Interviewer: Which surface of the target, a MutT/Nudix hydrolase, does this 90-residue minibinder cover? Here are the starting sequences.

Target: MNEQKFQLGVKALITNNKNEIMLLRVDTSHFKDKNKNLYYWDIPGGRIQEGHTVEDTLLREVEEEIGTREIKVERHFDSFVSNIKIPPHNDGLILFVFRCMLKKPNQKIILNEESTEYKWTPAKEAKKLLTHKYPKSFIDKLDSI

Starting binder: MSLSKVLKAKAKLPKDGKDIRLNFDFSGVEDEEEKKEVLREVALAFLKLGRDNILLIVDVRYKDGSEEVYKIKLNKNTKPEEVKLEKISS

Computed backbone of the complex, before any changes:
């Protein structure tokens, strides 16, 4: 078969009043084929499963990853073919990114076991950190924040 | 907007271009304009690869078991406003 499968994912580009971006430090030590002491920075989100909507998936993943679903989804920000493939079948990944804000600026953030920390990050720094999954076109678009 | 899916891509080797086959589950989408927006956003995502000879074959499945098939041709010089959704089956 010469077919390349793709999965869809959604990501929440959560910004604050200073136009900083919430980044999560993803711990890779729990992966089956883990690389020792490797981690990467990411934004909240996940893959869309059969029968679920984009909005439902976005809110559910945010709640699981940062402990709250109290976000305002402001607008679609970007869509792209990710630079990674998904094991075990090497499916491609299409990501839809939405610009969001916390409904409550002081909302308590409670990370799940997948991330070790979060930080509010200026776009200039975020561009240097978000290289896994995110192609150059998306990285360049972060200048518009 | 409702999306749930496994996407398939079909590539014609080599030199002359690739067919990429996508499957969408639109069971939760009732609005034609929302469907077109999703399909356009998918096309725009592939356009950013900057490649010639991209042919997307998009299978759209609905809750009632019906299907539609769309064809989308992309080249590196295709402008976003020139992206056309050509329905070839319903």
């Amino acid at each position: 078969m010469n077919e390349q499968k793709f999965q869809l994912g959604v990501k929440a580009l959560i910004t604050n009043n200073k136009n900083e971006i919430m980044l999560l430090r993803v711990d890779t030590s729990h992966f089956k084929d883990k690389n020792k002491n490797l981690y990467y920075w990411d934004i909240p989100g996940g893959r869309i499963q059969e029968g679920h909507t984009v909005e439902d998936t976005l809110l559910r993943e945010v709640e699981e990853e940062i402990g709250t679903r109290e976000i305002k989804v402001e607008r679609h920000f970007d869509s792209f073919v990710s630079n990674i493939k998904i094991p075990p079948h090497n499916d491609g990944l299409i990501l839809f990114v939405f610009r969001c804000m916390l409904k409550k600026p002081n909302q308590k953030i409670i990370l799940n076991e997948e991330s070790t920390e979060y930080k509010w990050t200026p776009a200039k720094e975020a561009k240097k950190l978000l290289t896994h999954k995110y192609p150059k076109s998306f990285i360049d678009k972060l200048d518009s924040i | 907007m409702s999306l749930s899916k496994v996407l398939k891509a079909k590539a014609k080797l080599p030199k002359d271009g690739k067919d990429i086959r996508l499957n969408f589950d639109f069971s939760g989408v009732e609005d034609e304009e929302e469907k077109k927006e999703v399909l356009r956003e998918v096309a725009l995502a592939f356009l950013k690869l900057g490649r010639d000879n991209i042919l997307l074959i998009v299978d759209v499945r609905y809750k009632d078991g019906s299907e539609e098939v769309y064809k989308i041709k992309l080249n590196k010089n295709t402008k976003p406003e020139e992206v056309k959704l050509e329905k070839i089956s319903s």

Designer: It covers a largely hydrophobic face built from strands, including target F6, L8, V81, I94 and F96. Along the binder's first helix, E41 meets target H76 and S79, A45 sits against target S79 and F80, and K48 forms a salt bridge with target D78. Every structure and binding outcome here comes from computation, with nothing measured. Each mutant is compared with the incumbent, the best design so far.

Interviewer: What happens with the binder substitutions L3K, A11M and A45Q?

Designer: Predicted affinity decreases. In the incumbent, loop residue L3 rests on target V54 and F96, while A11 has no stable contact. Charge at position 3 or bulk at 45 may be unwelcome, but the mutant has no reliable pose to examine.

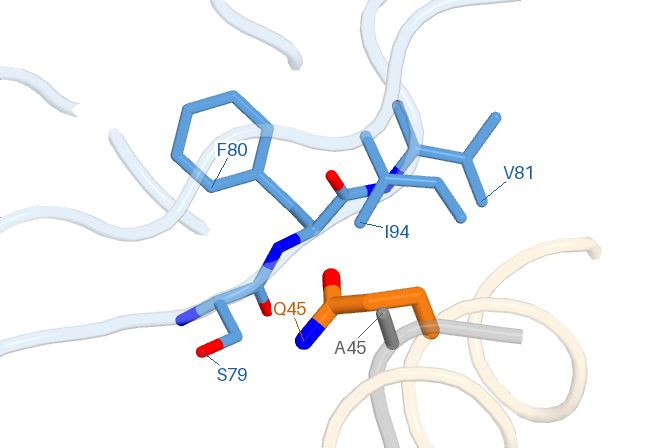
A45Q beside target S79, F80 and V81, with the old side chain gray, the new one orange and target residues blue. The close-ups each come from a single predicted structure, whose polar contacts are dashed; the discussion ignores those that don't recur across predictions.

Interviewer: And K5Y, L7R and F24I?

Designer: Predicted affinity is about unchanged, so the incumbent stays. In the binder's opening loop, Y5 gains contact with target T53, and R7 with target E50 and G51. On the second strand, however, I24 loses the phenylalanine's contact with target L8. The gains and losses may cancel.

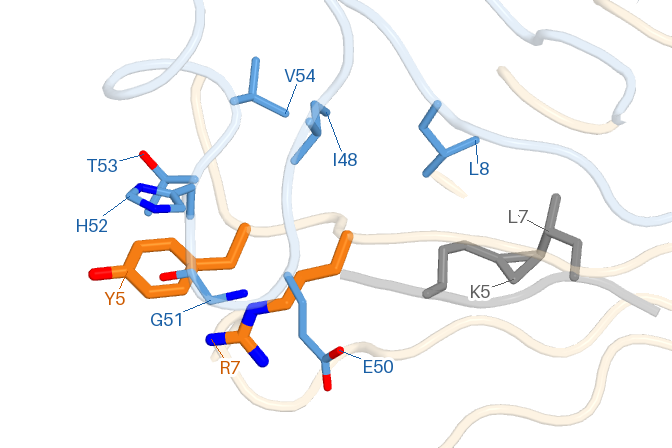
L7R and K5Y near target E50, G51 and T53.

Interviewer: What about L7Y, K10Y and A45M?

Designer: This mutant is a poorer predicted binder, and its placement is uncertain. Binder L7 and K10 make little contact beforehand, whereas A45 lies against target S79 and F80. A long methionine might crowd that spot, though its effect isn't isolated.

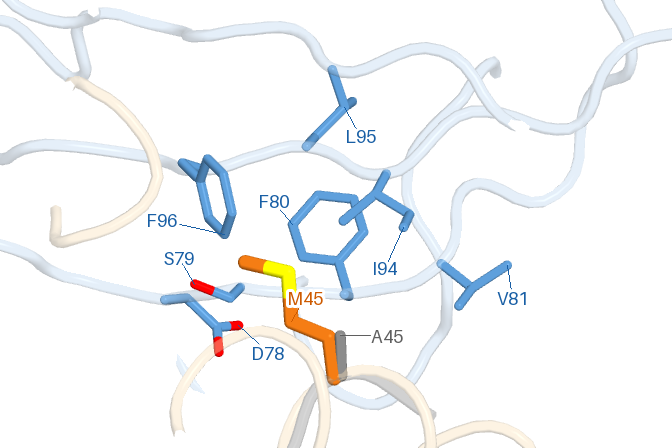
A45M overlaid on the incumbent's pose, near target S79, F80 and I94.

Interviewer: How do M1K, F24W and K48A fare?

Designer: The predicted effect is negative, with no dependable pose. Alanine cannot keep K48's salt bridge to target D78, and tryptophan may fit poorly where F24 meets target L8. The binder's original M1 only grazes the target.

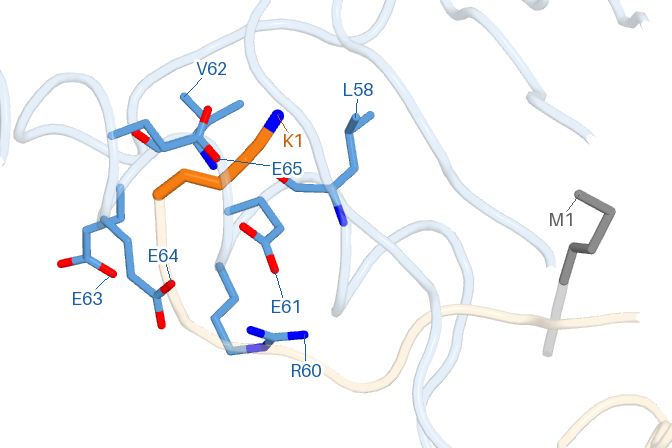
Binder M1K overlaid on the incumbent's pose, with target L58, R60 and E61.

Interviewer: What do A9L, K10Y and E41F do?

Designer: Predicted affinity increases greatly, and all three carry forward. The binder shifts, and two first-strand positions that had only brushed the target now engage it. L9 packs against target F6 and shares a backbone hydrogen bond with it, while Y10 lies on target E3 and K5.

In the helix, F41 keeps contact with target H76 and trades glutamate's hydrogen bond to target S79 for contact with target F96 and F98, rings that plausibly prefer a nonpolar neighbor. Binder K5 and L7 also gain backbone hydrogen bonds with target E50 and I48, respectively. No single substitution can take the credit.

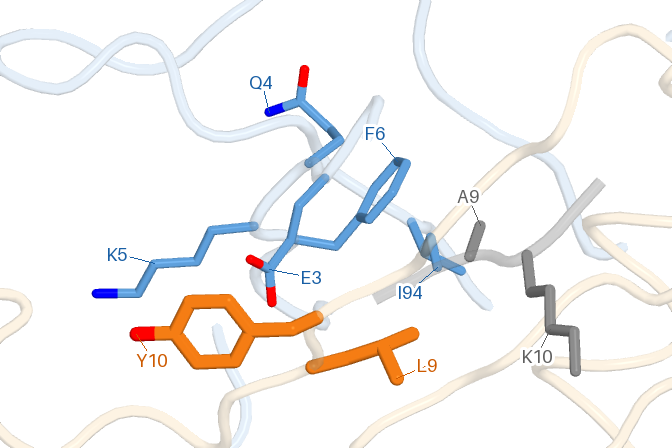
A9L and K10Y beside target E3, K5 and F6.

Interviewer: From there, what about K5R, D25E and F41K?

Designer: Predicted affinity is far lower, and the mutant cannot be placed reliably. Lysine brings a charge to where F41 meets target F96 and F98, a likely cost. Binder K5 bonds to target E50 through its backbone and D25 has no settled contact, so their roles are less clear.

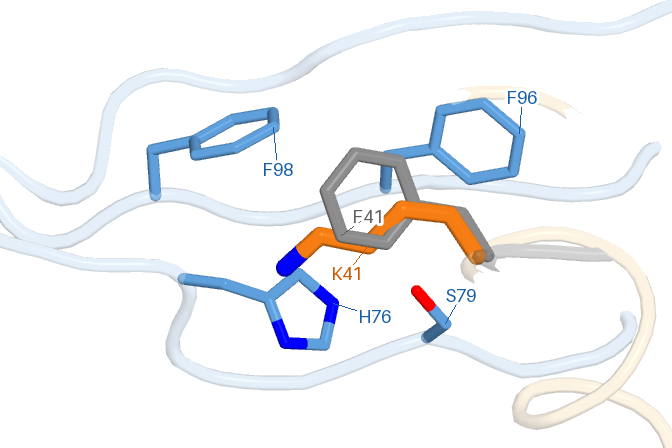
F41K overlaid on the incumbent's pose, among target H76, F96 and F98.

Interviewer: And K12E, F24I and F41E?

Designer: The predicted effect is strongly negative. In a shifted pose, E41 regains its hydrogen bond to target S79 but loses target F98. Binder position 12 moves from target M1 to target E3, bringing like charges together, and I24 lets go of target L8. Repulsion and lost nonpolar packing could both contribute.

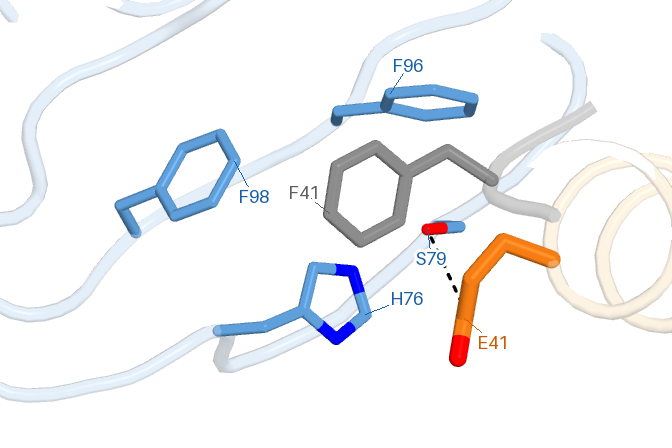
F41E with target H76, S79, F96 and F98.

Interviewer: What follows from A11T, N23L and F46M?

Designer: Predicted affinity decreases. Binder A11 has a backbone hydrogen bond with target Q4 and touches target F6, but T11 only skims the surface as the binder moves. M46 keeps target I94 and loses target F6, while position 23 stays out of contact. Looser packing around target F6 may be responsible.

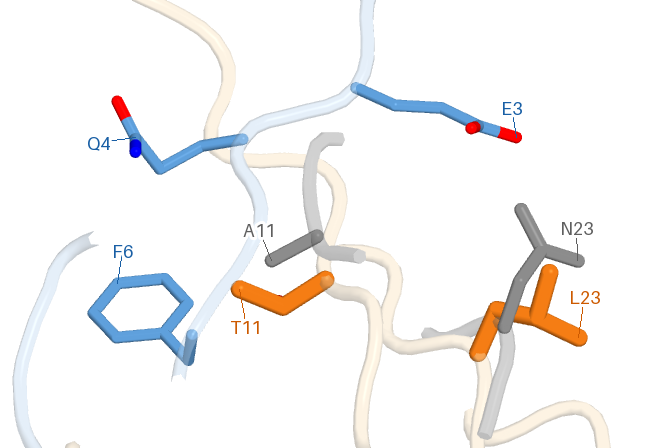
A11T and N23L, shown with target E3, Q4 and F6.

Interviewer: How about Y10I, L13I and E34L?

Designer: The predicted effect is roughly neutral, and none is kept. I10 covers target E3 and K5 as tyrosine does, suggesting that the ring is dispensable. I13 and L34 lose hydrogen bonds to the backbone of target N2 and V54, respectively, perhaps offset by new packing elsewhere.

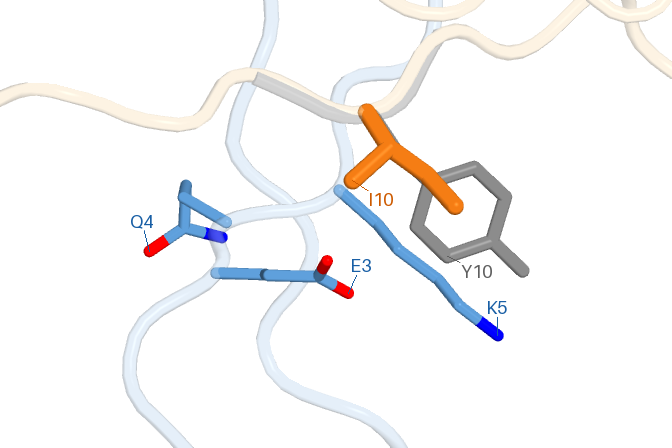
Y10I beside target E3, Q4 and K5.

Interviewer: What is the result of K5L, A11S and A45L?

Designer: It is a much poorer predicted binder, without a trustworthy pose. Serine adds polarity where A11 touches target F6, and leucine may be too large for A45's place against target S79 and F80. Whether binder position 5 keeps its backbone bond is unknown.

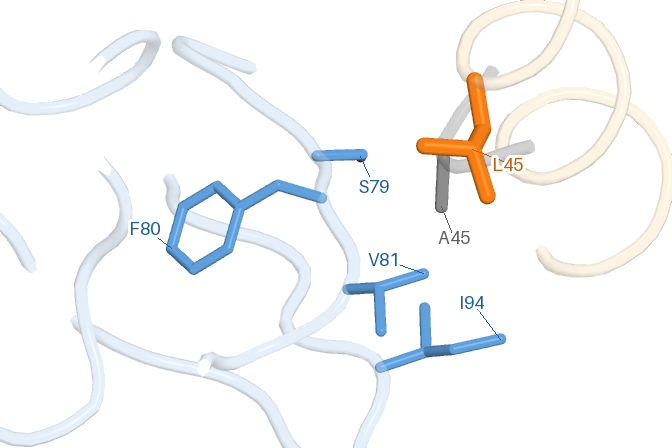
A45L with target S79, F80, V81 and I94.

Interviewer: And L7Y, F41M and V42L?

Designer: Predicted affinity is lower. M41 still reaches target H76, F96 and F98, but the pose changes. Y7 leaves target L8 and I48 for target E50, giving up a backbone bond, and L42 exchanges target L8 for I94. The loss may therefore lie more in the rearranged loop than at position 41.

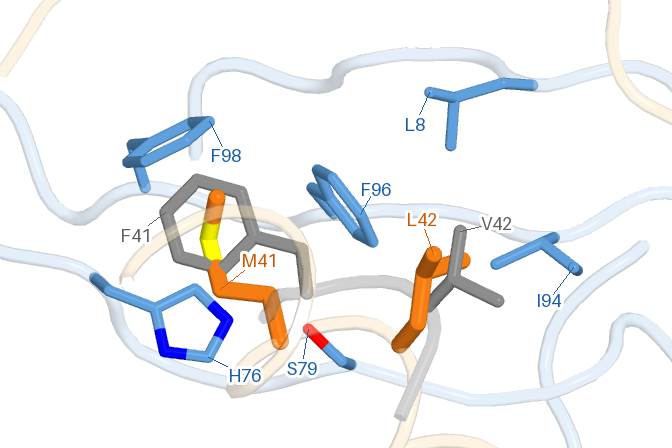
F41M and V42L near target L8, H76, I94 and F96.

Interviewer: What do L7F, K12E and A45D give?

Designer: Predicted affinity decreases sharply. No clear pose emerges, but each substitution has a possible cost: a ring where L7 fits against target L8 and I48, an acid near target E3, and a charge in A45's close contact with target S79 and F80.

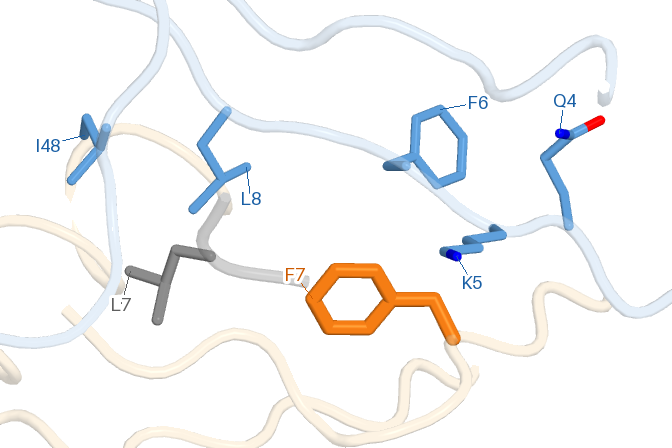
L7F overlaid on the incumbent's pose, near target F6, L8 and I48.

Interviewer: What about M1A, L3M and K12R?

Designer: Predicted affinity holds about level, leaving the incumbent in place. Binder positions 1 and 3 have no stable contact before or after. R12 keeps the positive charge and the contact with target M1, and also reaches target E3, without evident benefit.

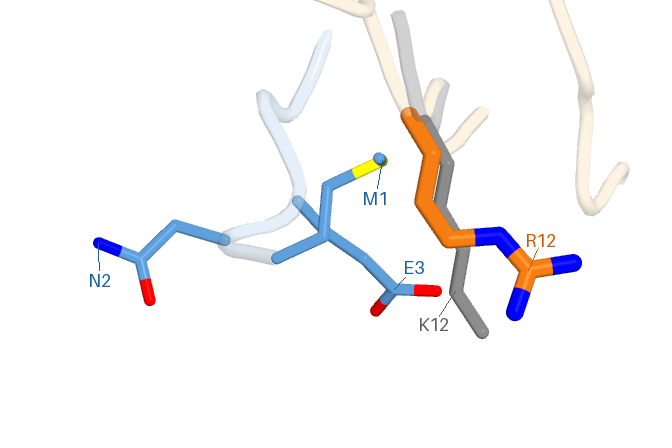
K12R beside target M1, N2 and E3.

Interviewer: How does the mutant with L7H, L44N and A45S do?

Designer: Its predicted affinity is much lower, and its position is unresolved. All three substitutions add polarity: L7 normally lies on target L8 and I48, L44 skims target H76 and S79, and A45 meets target S79 and F80. Burying polar groups without partners could explain the loss.

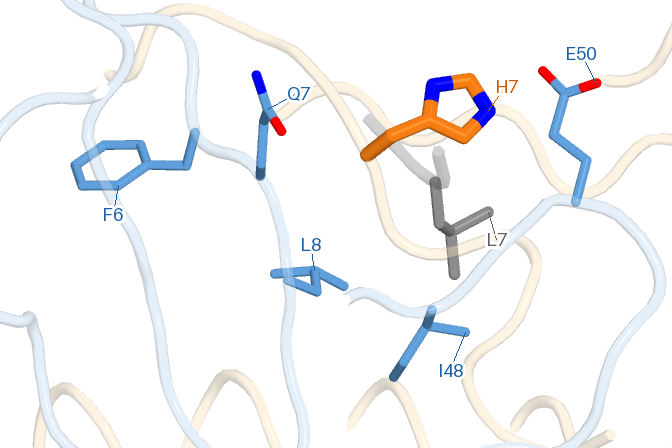
L7H overlaid on the incumbent's pose, near target L8, I48 and E50.

Interviewer: And L3M, F41L and P80L?

Designer: This is a better predicted binder and becomes the incumbent. L41 retains contact with target H76, F96 and F98, so an aromatic ring seems unnecessary. L80, in a loop, reaches target H76 where proline had no stable contact, while M3 only brushes target R47. Binder S27 also gains a backbone bond with target G51. The added packing may help, but the contributions aren't separated.

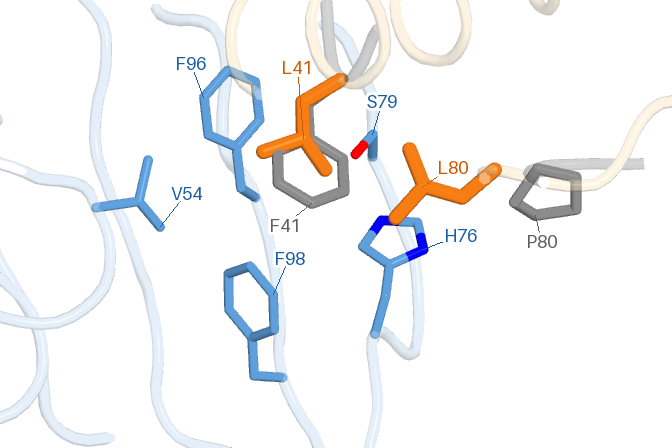
F41L and P80L with target H76, F96 and F98.

Interviewer: What happens with M1F, L41I and A45V?

Designer: The predicted effect is large and negative. Binder position 1 remains out of contact, I41 loses target F98, and V45 adds target I94 while binder L49 loses target V81. Isoleucine and valine both branch close to the backbone, which may keep this helix from seating well.

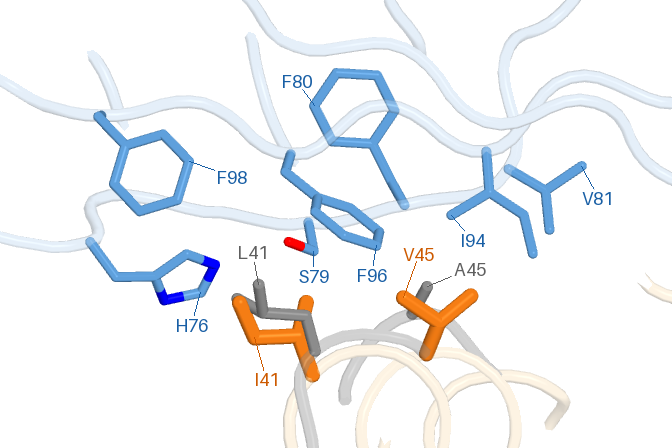
L41I and A45V among target S79, F80, I94 and F98.

Interviewer: Which design is best overall?

Designer: The one carrying L3M, A9L, K10Y, E41L and P80L relative to the start. Its predicted affinity is far higher, and its interface is modelled with confidence.

Final binder: MSMSKVLKLYAKLPKDGKDIRLNFDFSGVEDEEEKKEVLRLVALAFLKLGRDNILLIVDVRYKDGSEEVYKIKLNKNTKLEEVKLEKISS

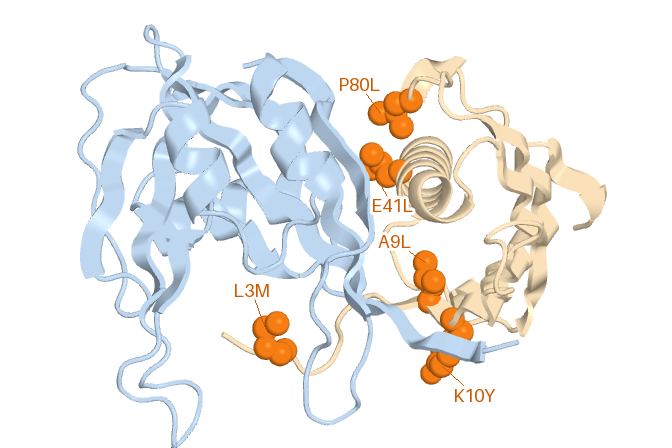
The whole final complex, with the target pale blue, the binder pale orange and side chains that differ from the start as orange spheres.

Interviewer: So what does this target want from a binder?

Designer: The predictions favor backbone pairing along the target's first strand, with binder L7, L9, A11 and L13 bonding to target L8, F6, Q4 and N2, respectively. They also favor nonpolar cover for target F6 and L8, supplied by binder L7, L9, A11, F24 and F46. In the binder's helix, they favor leucine or phenylalanine at 41 against target H76, F96 and F98, alanine at 45, and lysine at 48 beside target D78, with loop residue L80 adding contact nearby.

They argue against charge at binder position 41, acid at 12, rings at 7 and polar residues at 11. Every mutant replacing A45 has lower predicted affinity too. Because the substitutions come in groups, each of these preferences remains an inference.